Mutating a nanobody against S-adenosylmethionine decarboxylase proenzyme

The target was S-adenosylmethionine decarboxylase proenzyme from Pseudomonadota.

Target sequence: MSATVASYLPCGRHLIADLYGVAAEKLRDASSMEALLRAAAEAAGAHILFSHFHSFDAGQGITGVVLLAESHITIHTWPEHGYAALDIFICGQAQAELALQYIKQSLAATHCELNRIQRGQSKM

Starting nanobody, numbered sequentially: EVQLVESGGGVVQPGGSLRLSCVASRISSLSEFSAWYRQTPGNQRDWLATILNDDLLNYADSVKGRFTVSRDNAKNTVYLQMNSLRPEDTALYYCRDLLGDYWGQGTLVTVSS

Predicted starting complex, target first:
Amino acid sequence: MSATVASYLPCGRHLIADLYGVAAEKLRDASSMEALLRAAAEAAGAHILFSHFHSFDAGQGITGVVLLAESHITIHTWPEHGYAALDIFICGQAQAELALQYIKQSLAATHCELNRIQRGQSKM
Amino acid sequence: EVQLVESGGGVVQPGGSLRLSCVASRISSLSEFSAWYRQTPGNQRDWLATILNDDLLNYADSVKGRFTVSRDNAKNTVYLQMNSLRPEDTALYYCRDLLGDYWGQGTLVTVSS
Repeated sequence: MSATVASYLPCGRHLIADLYGVAAEKLRDASSMEALLRAAAEAAGAHILFSHFHSFDAGQGITGVVLLAESHITIHTWPEHGYAALDIFICGQAQAELALQYIKQSLAATHCELNRIQRGQSKM
Repeated sequence: EVQLVESGGGVVQPGGSLRLSCVASRISSLSEFSAWYRQTPGNQRDWLATILNDDLLNYADSVKGRFTVSRDNAKNTVYLQMNSLRPEDTALYYCRDLLGDYWGQGTLVTVSS
């Protein structure tokens, strides 16, 4: 078994982040959120295939996805609670962490509870 | 306003090296969270590298192992060290403050014999 085989095996870093203390107005505008998550993917060096974001009635929040060649980023928001449930699954560890930090800092979240899950651990 | 100024571009032979600098005119997030891009005429800007503090780095496959990003917070400056340059590296090079969403004007790198 060689080190080069590991680069062809399924693997990825799954970051599951609960973002708190986000201003409600940042969590209501689907177009702005889509632009933000696409920018996060680009800053991480990921390749975007498609994105779609849906706004719920009466400013109740957003749900959305950015599909990547390397996997995906998803978000669901609750503006009334200043809360966003963020899911980042990207093959490269540095890519996932860069996307997360971009989003956290752009949303000015005051608190983040993060779980890191390694997927595809049958690598090698 | 924050202005980003790239410098260090020029003409270099294949296999050569250049170091690009990008400096912010005032306090900014440039040295904290920034990226480098390049652009050839008629094409979109290509992402090259992103750096967050001293902790996280990512490079495009086309430059990995040849280009290195670094920073100097005291000078509000980020650098791109380019080694083993090839003719296809000829482009206008830009830095970007990712959090402030500021771009520089670009510095031209020409790799030719």

All structures and binding changes were computed, reflecting how a structure prediction model judged each interface, and none was measured.

The first mutant had lysine in place of the binder's Leu57, a CDR2 residue that grazed target Ala94 and Leu98. The mutation made the predicted interaction stronger than that of the starting design. Lysine touched the same residues just as lightly, so the contacts did not explain the gain. Lys57 was carried forward.

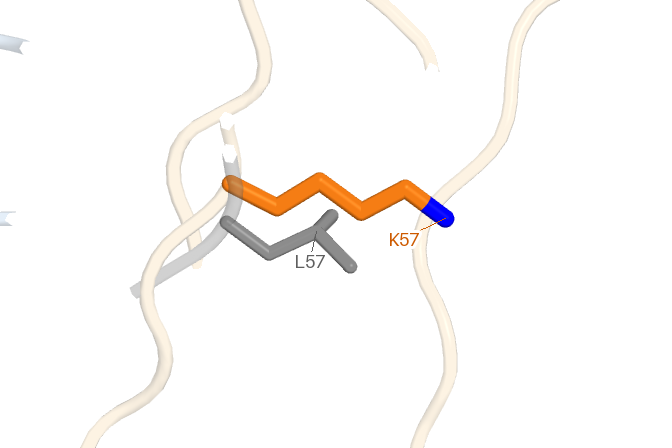
Lysine in place of Leu57, with the old side chain gray and the new one orange; target residues, blue in the close-ups, are too distant to appear here. Only one of the repeated predictions is pictured each time, with dashes for its possible hydrogen bonds; a bond that most other predictions lack is treated as absent in the text.

The next mutant had glutamine in place of Phe33 and tryptophan in place of Leu56. In CDR1, Phe33 had rested against Leu98, Gln101, Tyr102 and Gln105 of a target helix, while Leu56 in CDR2 met target Glu97 and Leu98. The binder showed a large loss in predicted affinity relative to the best design so far. No reliable complex emerged, and either the lost ring or the added bulk could have been responsible.

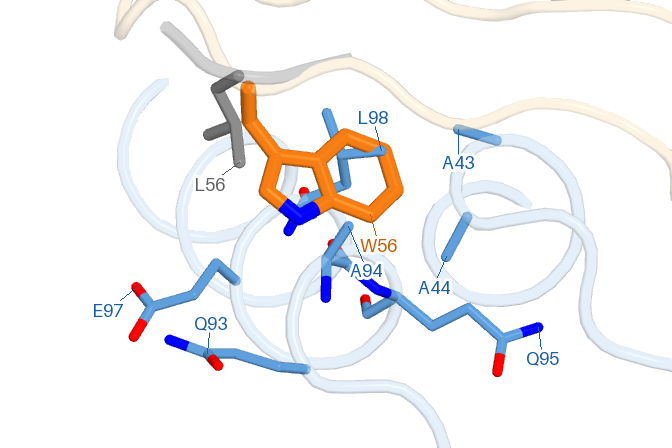
Tryptophan in place of Leu56, overlaid on the earlier pose near target Ala94, Glu97 and Leu98.

Asparagine was then tried in place of Leu99, a CDR3 residue that lay against target Tyr102. Modelled binding moved sharply downward from the best design so far. Asn99 only brushed the tyrosine, although binder Arg96 gained a salt bridge to target Glu42. In this setting, the new ion pair apparently could not compensate for the lost nonpolar packing.

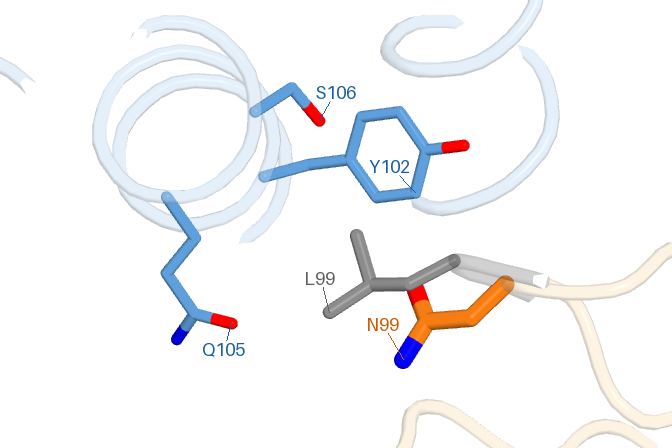
Asparagine in place of Leu99, with target Tyr102, Gln105 and Ser106.

Another mutant had isoleucine in place of the binder's own Leu98, which sat in CDR3 against target Ala43. Its predicted affinity sank far below that of the best design so far, and the model could not place it with confidence. Isoleucine is as hydrophobic as leucine but branches nearer the backbone, so shape may have mattered.

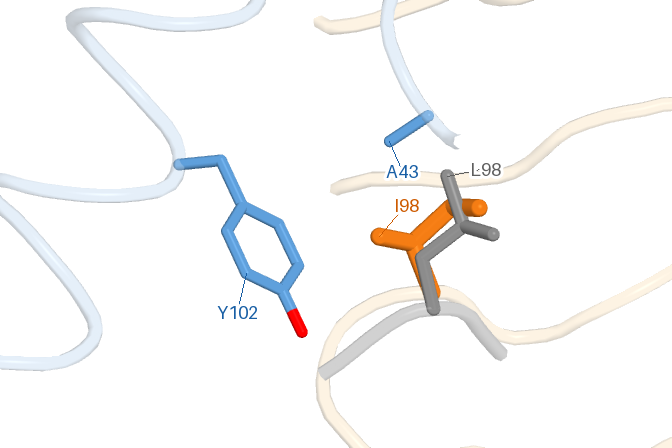
Isoleucine in place of binder Leu98, with target Ala43 and Tyr102.

Asparagine in place of Ser31, a CDR1 residue without stable target contact, was next combined with asparagine in place of Leu99, the neighbor of target Tyr102. The pair made the predicted interaction much weaker than that of the best design so far. The pose was uncertain, and Asn31 evidently did not offset the change at position 99.

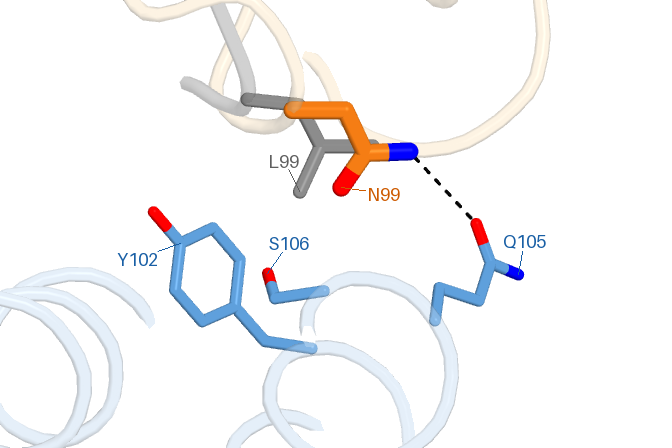
Asparagine in place of Leu99 in the double mutant, with target Tyr102, Gln105 and Ser106.

Valine was placed at the binder's Phe33, removing the ring that spanned target Leu98, Gln101, Tyr102 and Gln105. Predicted affinity showed a large loss against the best design so far, with no dependable pose. Valine is nonpolar too, but was probably too small to cover this stretch of helix.

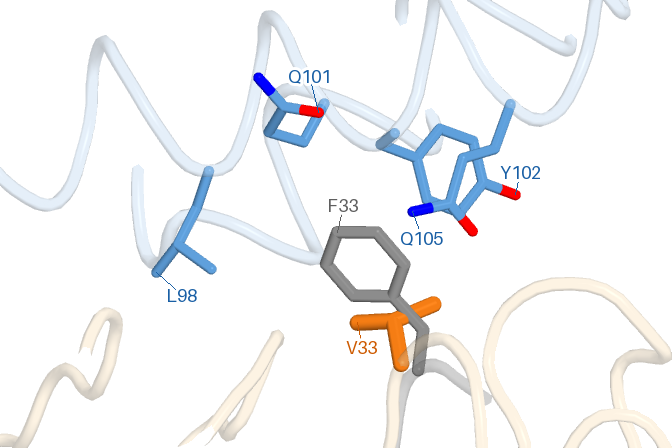
Valine in place of Phe33, overlaid on the earlier pose with target Leu98, Gln101, Tyr102 and Gln105.

A triple mutant had proline in place of Leu56, lysine in place of Arg96 and proline in place of binder Leu98. Leu56 had touched target Glu97 and Leu98, the CDR3 leucine had touched target Ala43, and Arg96 had no lasting partner. Computed binding moved steeply downward from the best design so far, and no trustworthy complex formed. The prolines could have distorted both loops, though no mutation could be blamed individually.

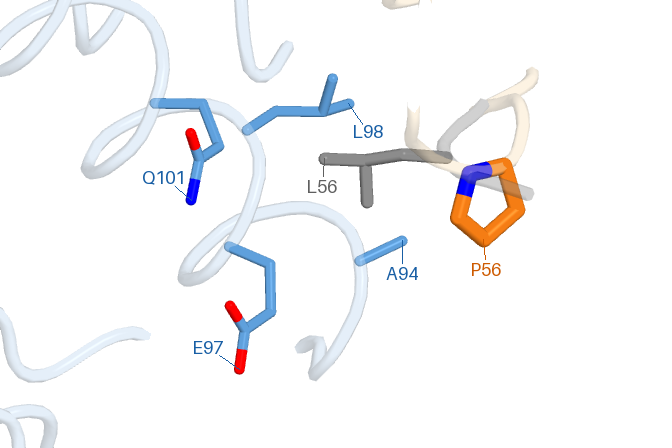
Proline in place of Leu56, overlaid on the earlier pose with target Ala94, Glu97, Leu98 and Gln101.

The following mutant had asparagine in place of Ser31, which made no regular contact, and alanine in place of Leu52, which packed from CDR2 against target Gln101. Its predicted affinity stayed about level with the best design so far. Asn31 found no partner, and Ala52 only skimmed target Leu98, suggesting that the leucine's packing was dispensable. Neither mutation was kept at this point.

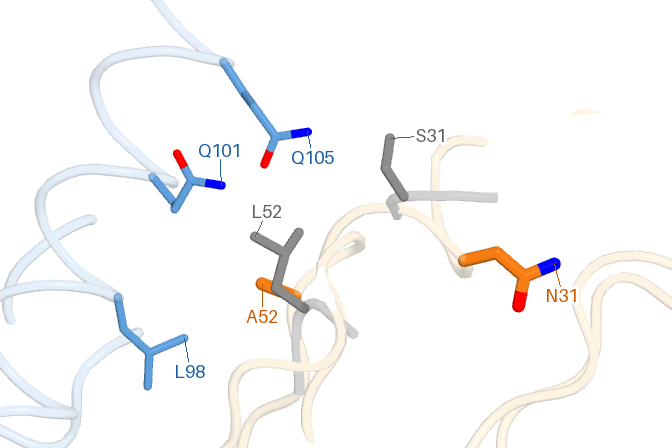
Alanine in place of Leu52 and asparagine in place of Ser31, with target Leu98, Gln101 and Gln105.

Next came arginine in place of Ser31, asparagine in place of Phe33 and threonine in place of binder Leu98. The serine had no steady partner, the ring lay along the target helix from Leu98 to Gln105, and the leucine met target Ala43. The predicted interaction became far weaker than that of the best design so far. The model found no convincing pose, plausibly because smaller polar groups had replaced hydrophobic contacts.

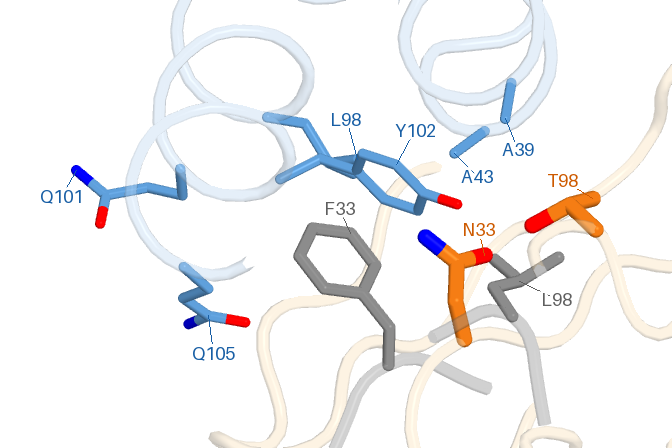
Asparagine in place of Phe33 and threonine in place of binder Leu98, with target Ala43, Leu98, Gln101, Tyr102 and Gln105.

Isoleucine was then put in place of Leu52, the binder residue against target Gln101. The mutant showed a large loss in predicted affinity relative to the best design so far and could not be placed reliably. Since alanine had been tolerated, isoleucine's branching near the backbone was a likelier cause than lost packing.

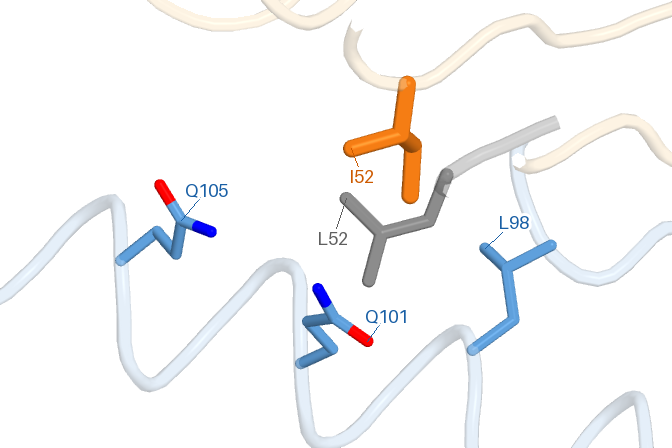
Isoleucine in place of Leu52, with target Leu98, Gln101 and Gln105.

Lysine in place of Phe33 again altered the binder's contact with target Leu98, Gln101, Tyr102 and Gln105. Modelled binding moved far below the best design so far, leaving the pose unresolved. A flexible, charged chain was presumably a poor substitute for a flat ring on this uncharged patch.

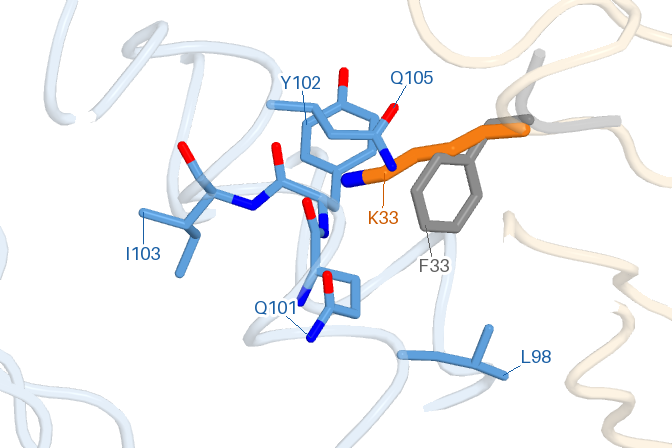
Lysine in place of Phe33, overlaid on the earlier pose with target Leu98, Gln101, Tyr102 and Gln105.

Isoleucine in place of binder Leu98 was then paired with asparagine in place of Leu99, changing the residues that met target Ala43 and Tyr102, respectively. Predicted affinity sank below the best design so far, though less than with either mutation alone. Ile98 packed against both target residues, Asn99 hydrogen-bonded to Tyr102, and binder Arg96 formed a salt bridge with target Glu42. The neighboring mutations seemed to compensate partly for each other.

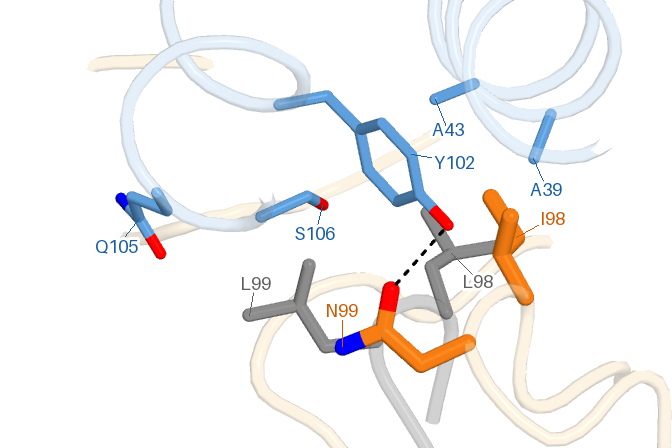
Isoleucine in place of binder Leu98 and asparagine in place of Leu99, with target Ala43, Tyr102 and Gln105.

Another mutant had methionine in place of Asn58, a CDR2 residue that hydrogen-bonded to the backbone of target Ala44. The predicted interaction was much weaker than that of the best design so far, and no credible pose was found. Methionine could not donate that bond, and its longer chain may have crowded the site.

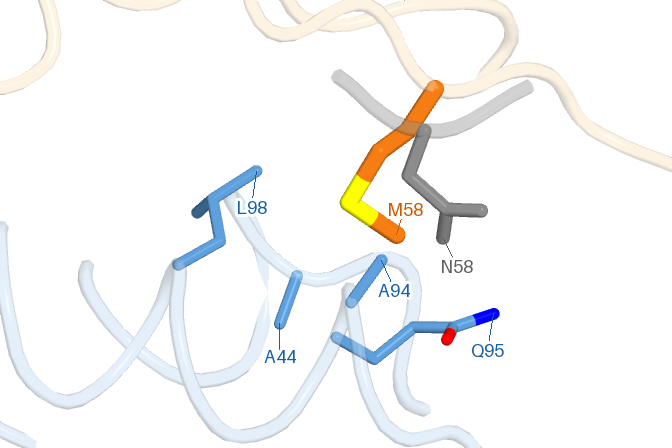
Methionine in place of Asn58, with target Ala44, Ala94, Gln95 and Leu98.

Tyrosine in place of Ser31, arginine in place of Leu52 and isoleucine in place of Leu56 were tried together. Ser31 had no consistent contact, Leu52 met target Gln101, and Leu56 met target Glu97 and Leu98. The binder showed a large loss in predicted affinity against the best design so far. With the pose uncertain, the contributions could not be separated.

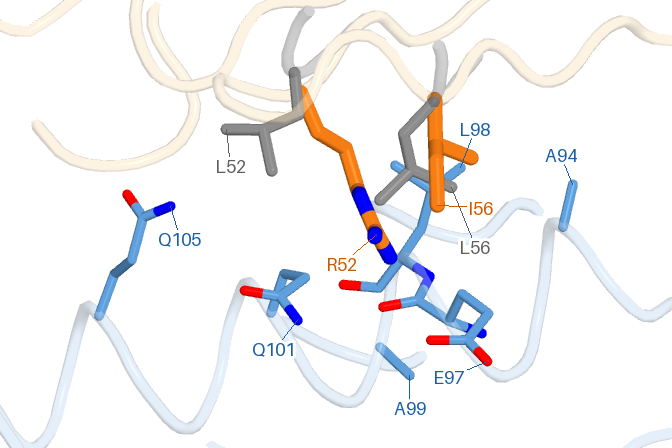
Arginine in place of Leu52 and isoleucine in place of Leu56, overlaid on the earlier pose with target Glu97, Leu98 and Gln101.

The next mutant had phenylalanine in place of Lys57, which grazed target Ala94 and Leu98, and tryptophan in place of Asn58, which bonded to the target's Ala44 backbone. Computed binding moved sharply downward from the best design so far, without a dependable complex. There may have been too little room for adjacent aromatic rings.

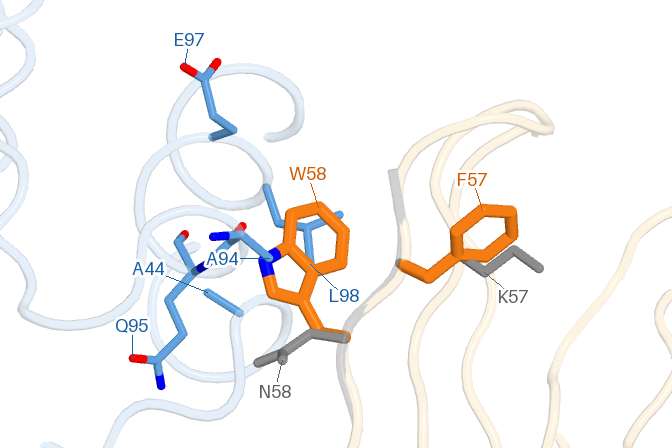
Phenylalanine in place of Lys57 and tryptophan in place of Asn58, overlaid on the earlier pose with target Ala44, Ala94, Gln95 and Leu98.

Tryptophan was also tried in place of Thr50, a CDR2 residue that hydrogen-bonded to the backbone of target Ala43 and packed against that residue and target Leu98. Predicted affinity sank far below the best design so far, and the model settled on no clear pose. The mutation removed the hydroxyl and probably overfilled a snug space.

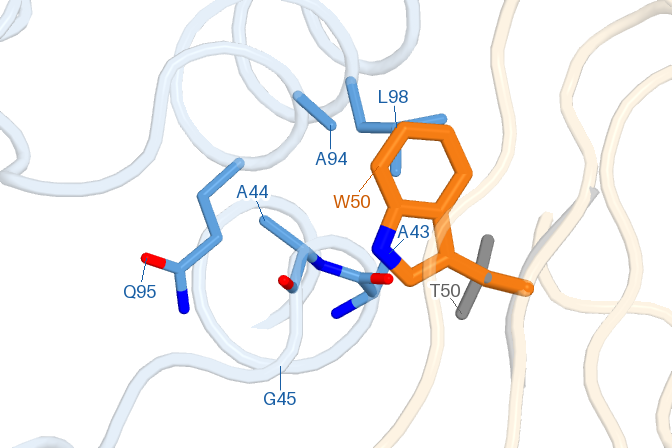
Tryptophan in place of Thr50, overlaid on the earlier pose with target Ala43, Ala44, Gly45 and Leu98.

Alanine in place of Leu52 was then combined with glycine in place of Asn58, changing the residues that packed on target Gln101 and bonded to the target's Ala44 backbone. The predicted interaction became far stronger than that of the best design so far. Ala52 lightly touched target Leu98 and Gln101, and Gly58 skimmed target Ala94 and Leu98. Elsewhere, binder Glu32 and Asn53 gained hydrogen bonds to target Gln105 and Gln101, respectively, and framework Trp47 packed against target Ala44. Smaller side chains perhaps let the binder settle more favorably. The earlier neutral result with Ala52 pointed toward glycine, but glycine was not tested alone. Both mutations were carried forward.

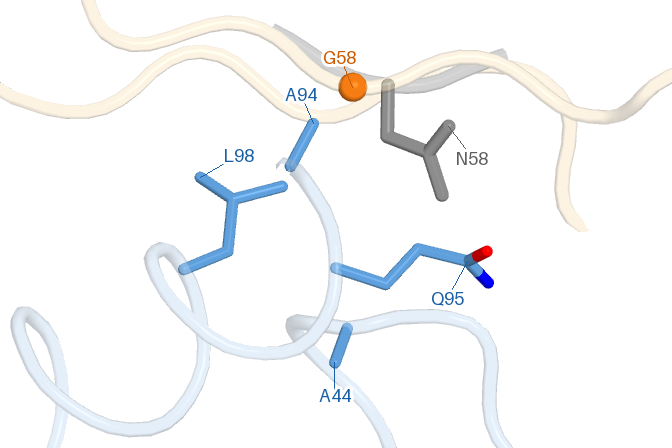
Glycine in place of Asn58, with target Ala44, Ala94, Gln95 and Leu98.

The following mutant had asparagine in place of Ser31, methionine in place of Ser34 and asparagine in place of Leu99. Neither CDR1 serine had a stable target contact, while Leu99 lay against target Tyr102. The binder showed a gain in predicted affinity over the best design so far. Asn31 and Met34 remained without partners, but Asn99 hydrogen-bonded to target Gln105. Binder Glu32 gained a bond to target Gln101 and, like Phe33, new packing against Gln105, while binder Asn53 lost its bonds to those glutamines. The two asparagines had fared poorly together before, so Met34 or the altered CDR2 may have changed their setting. All three mutations were kept.

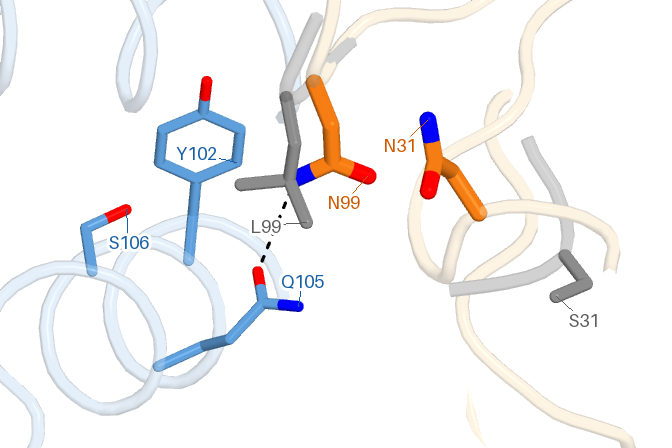
Asparagine in place of both Leu99 and Ser31, with target Tyr102, Gln105 and Ser106.

Leucine was then put in place of the binder's Gly58, which only grazed target Ala94 and Leu98. Modelled binding moved far downward from the best design so far. Leu58 packed against target Ala44, Ala94, Gln95 and Leu98, but packing was lost between binder Glu32 and target Gln105, binder Trp47 and target Ala44, and binder Leu56 and target Glu97. The larger side chain seemed to wedge the partners apart, and glycine was retained.

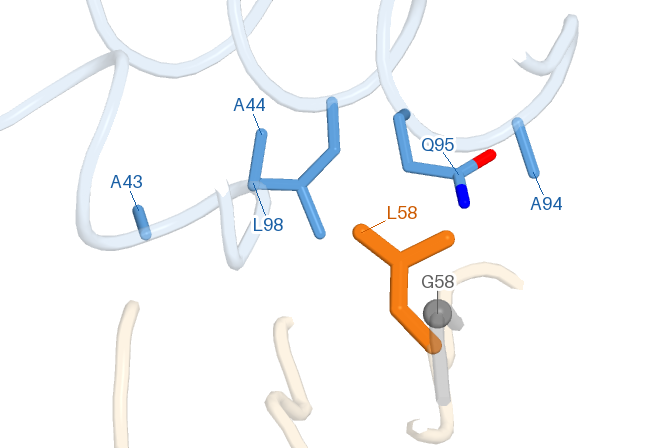
Leucine in place of Gly58, with target Ala43, Ala44, Ala94, Gln95 and Leu98.

The best design overall carried Asn31, Met34, Ala52, Lys57, Gly58 and Asn99. It had a confidently modelled interface and was predicted to bind far more strongly than the starting nanobody.

Final sequence: EVQLVESGGGVVQPGGSLRLSCVASRISSLNEFMAWYRQTPGNQRDWLATIANDDLKGYADSVKGRFTVSRDNAKNTVYLQMNSLRPEDTALYYCRDLNGDYWGQGTLVTVSS

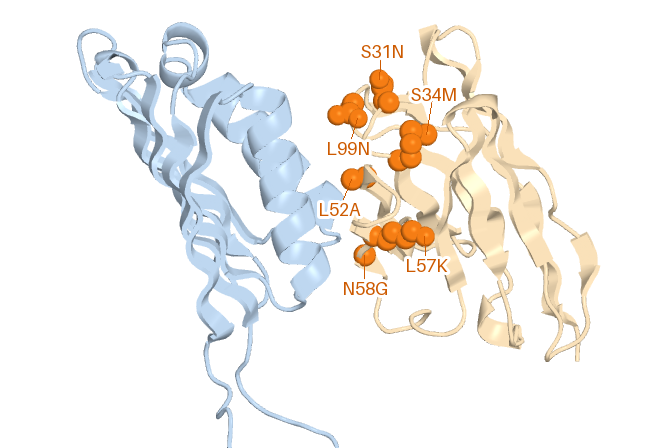
The final complex, with the target pale blue, the binder pale orange and the side chains that differ from the start as orange spheres.

The predictions favored a binder that covered the target's helical surface around Ala43 and Leu98 with closely fitted nonpolar groups. Binder Phe33 supplied a ring across target Leu98, Gln101, Tyr102 and Gln105, and no tested replacement served. Target Ala43 suited the small, hydrogen-bonding Thr50 and the binder's Leu98, whose backbone also bonded to target Tyr102. Binder Trp47 covered target Ala44 and Gly45, and binder Leu56 lay against target Glu97, Leu98 and Gln101.

Polar partners completed the modelled interface: binder Glu32 for target Gln101 and Gln105, binder Arg96 for target Glu42, and the backbone of binder Tyr59 for target Gln95. Lysine was preferred to leucine at binder position 57, whereas asparagine at 99 was favored only alongside the other final mutations. Above all, the predictions favored leaving room in CDR2, with alanine at 52 and glycine at 58, and avoiding bulk at 50 or 58, isoleucine at 52, and loss of the ring at 33.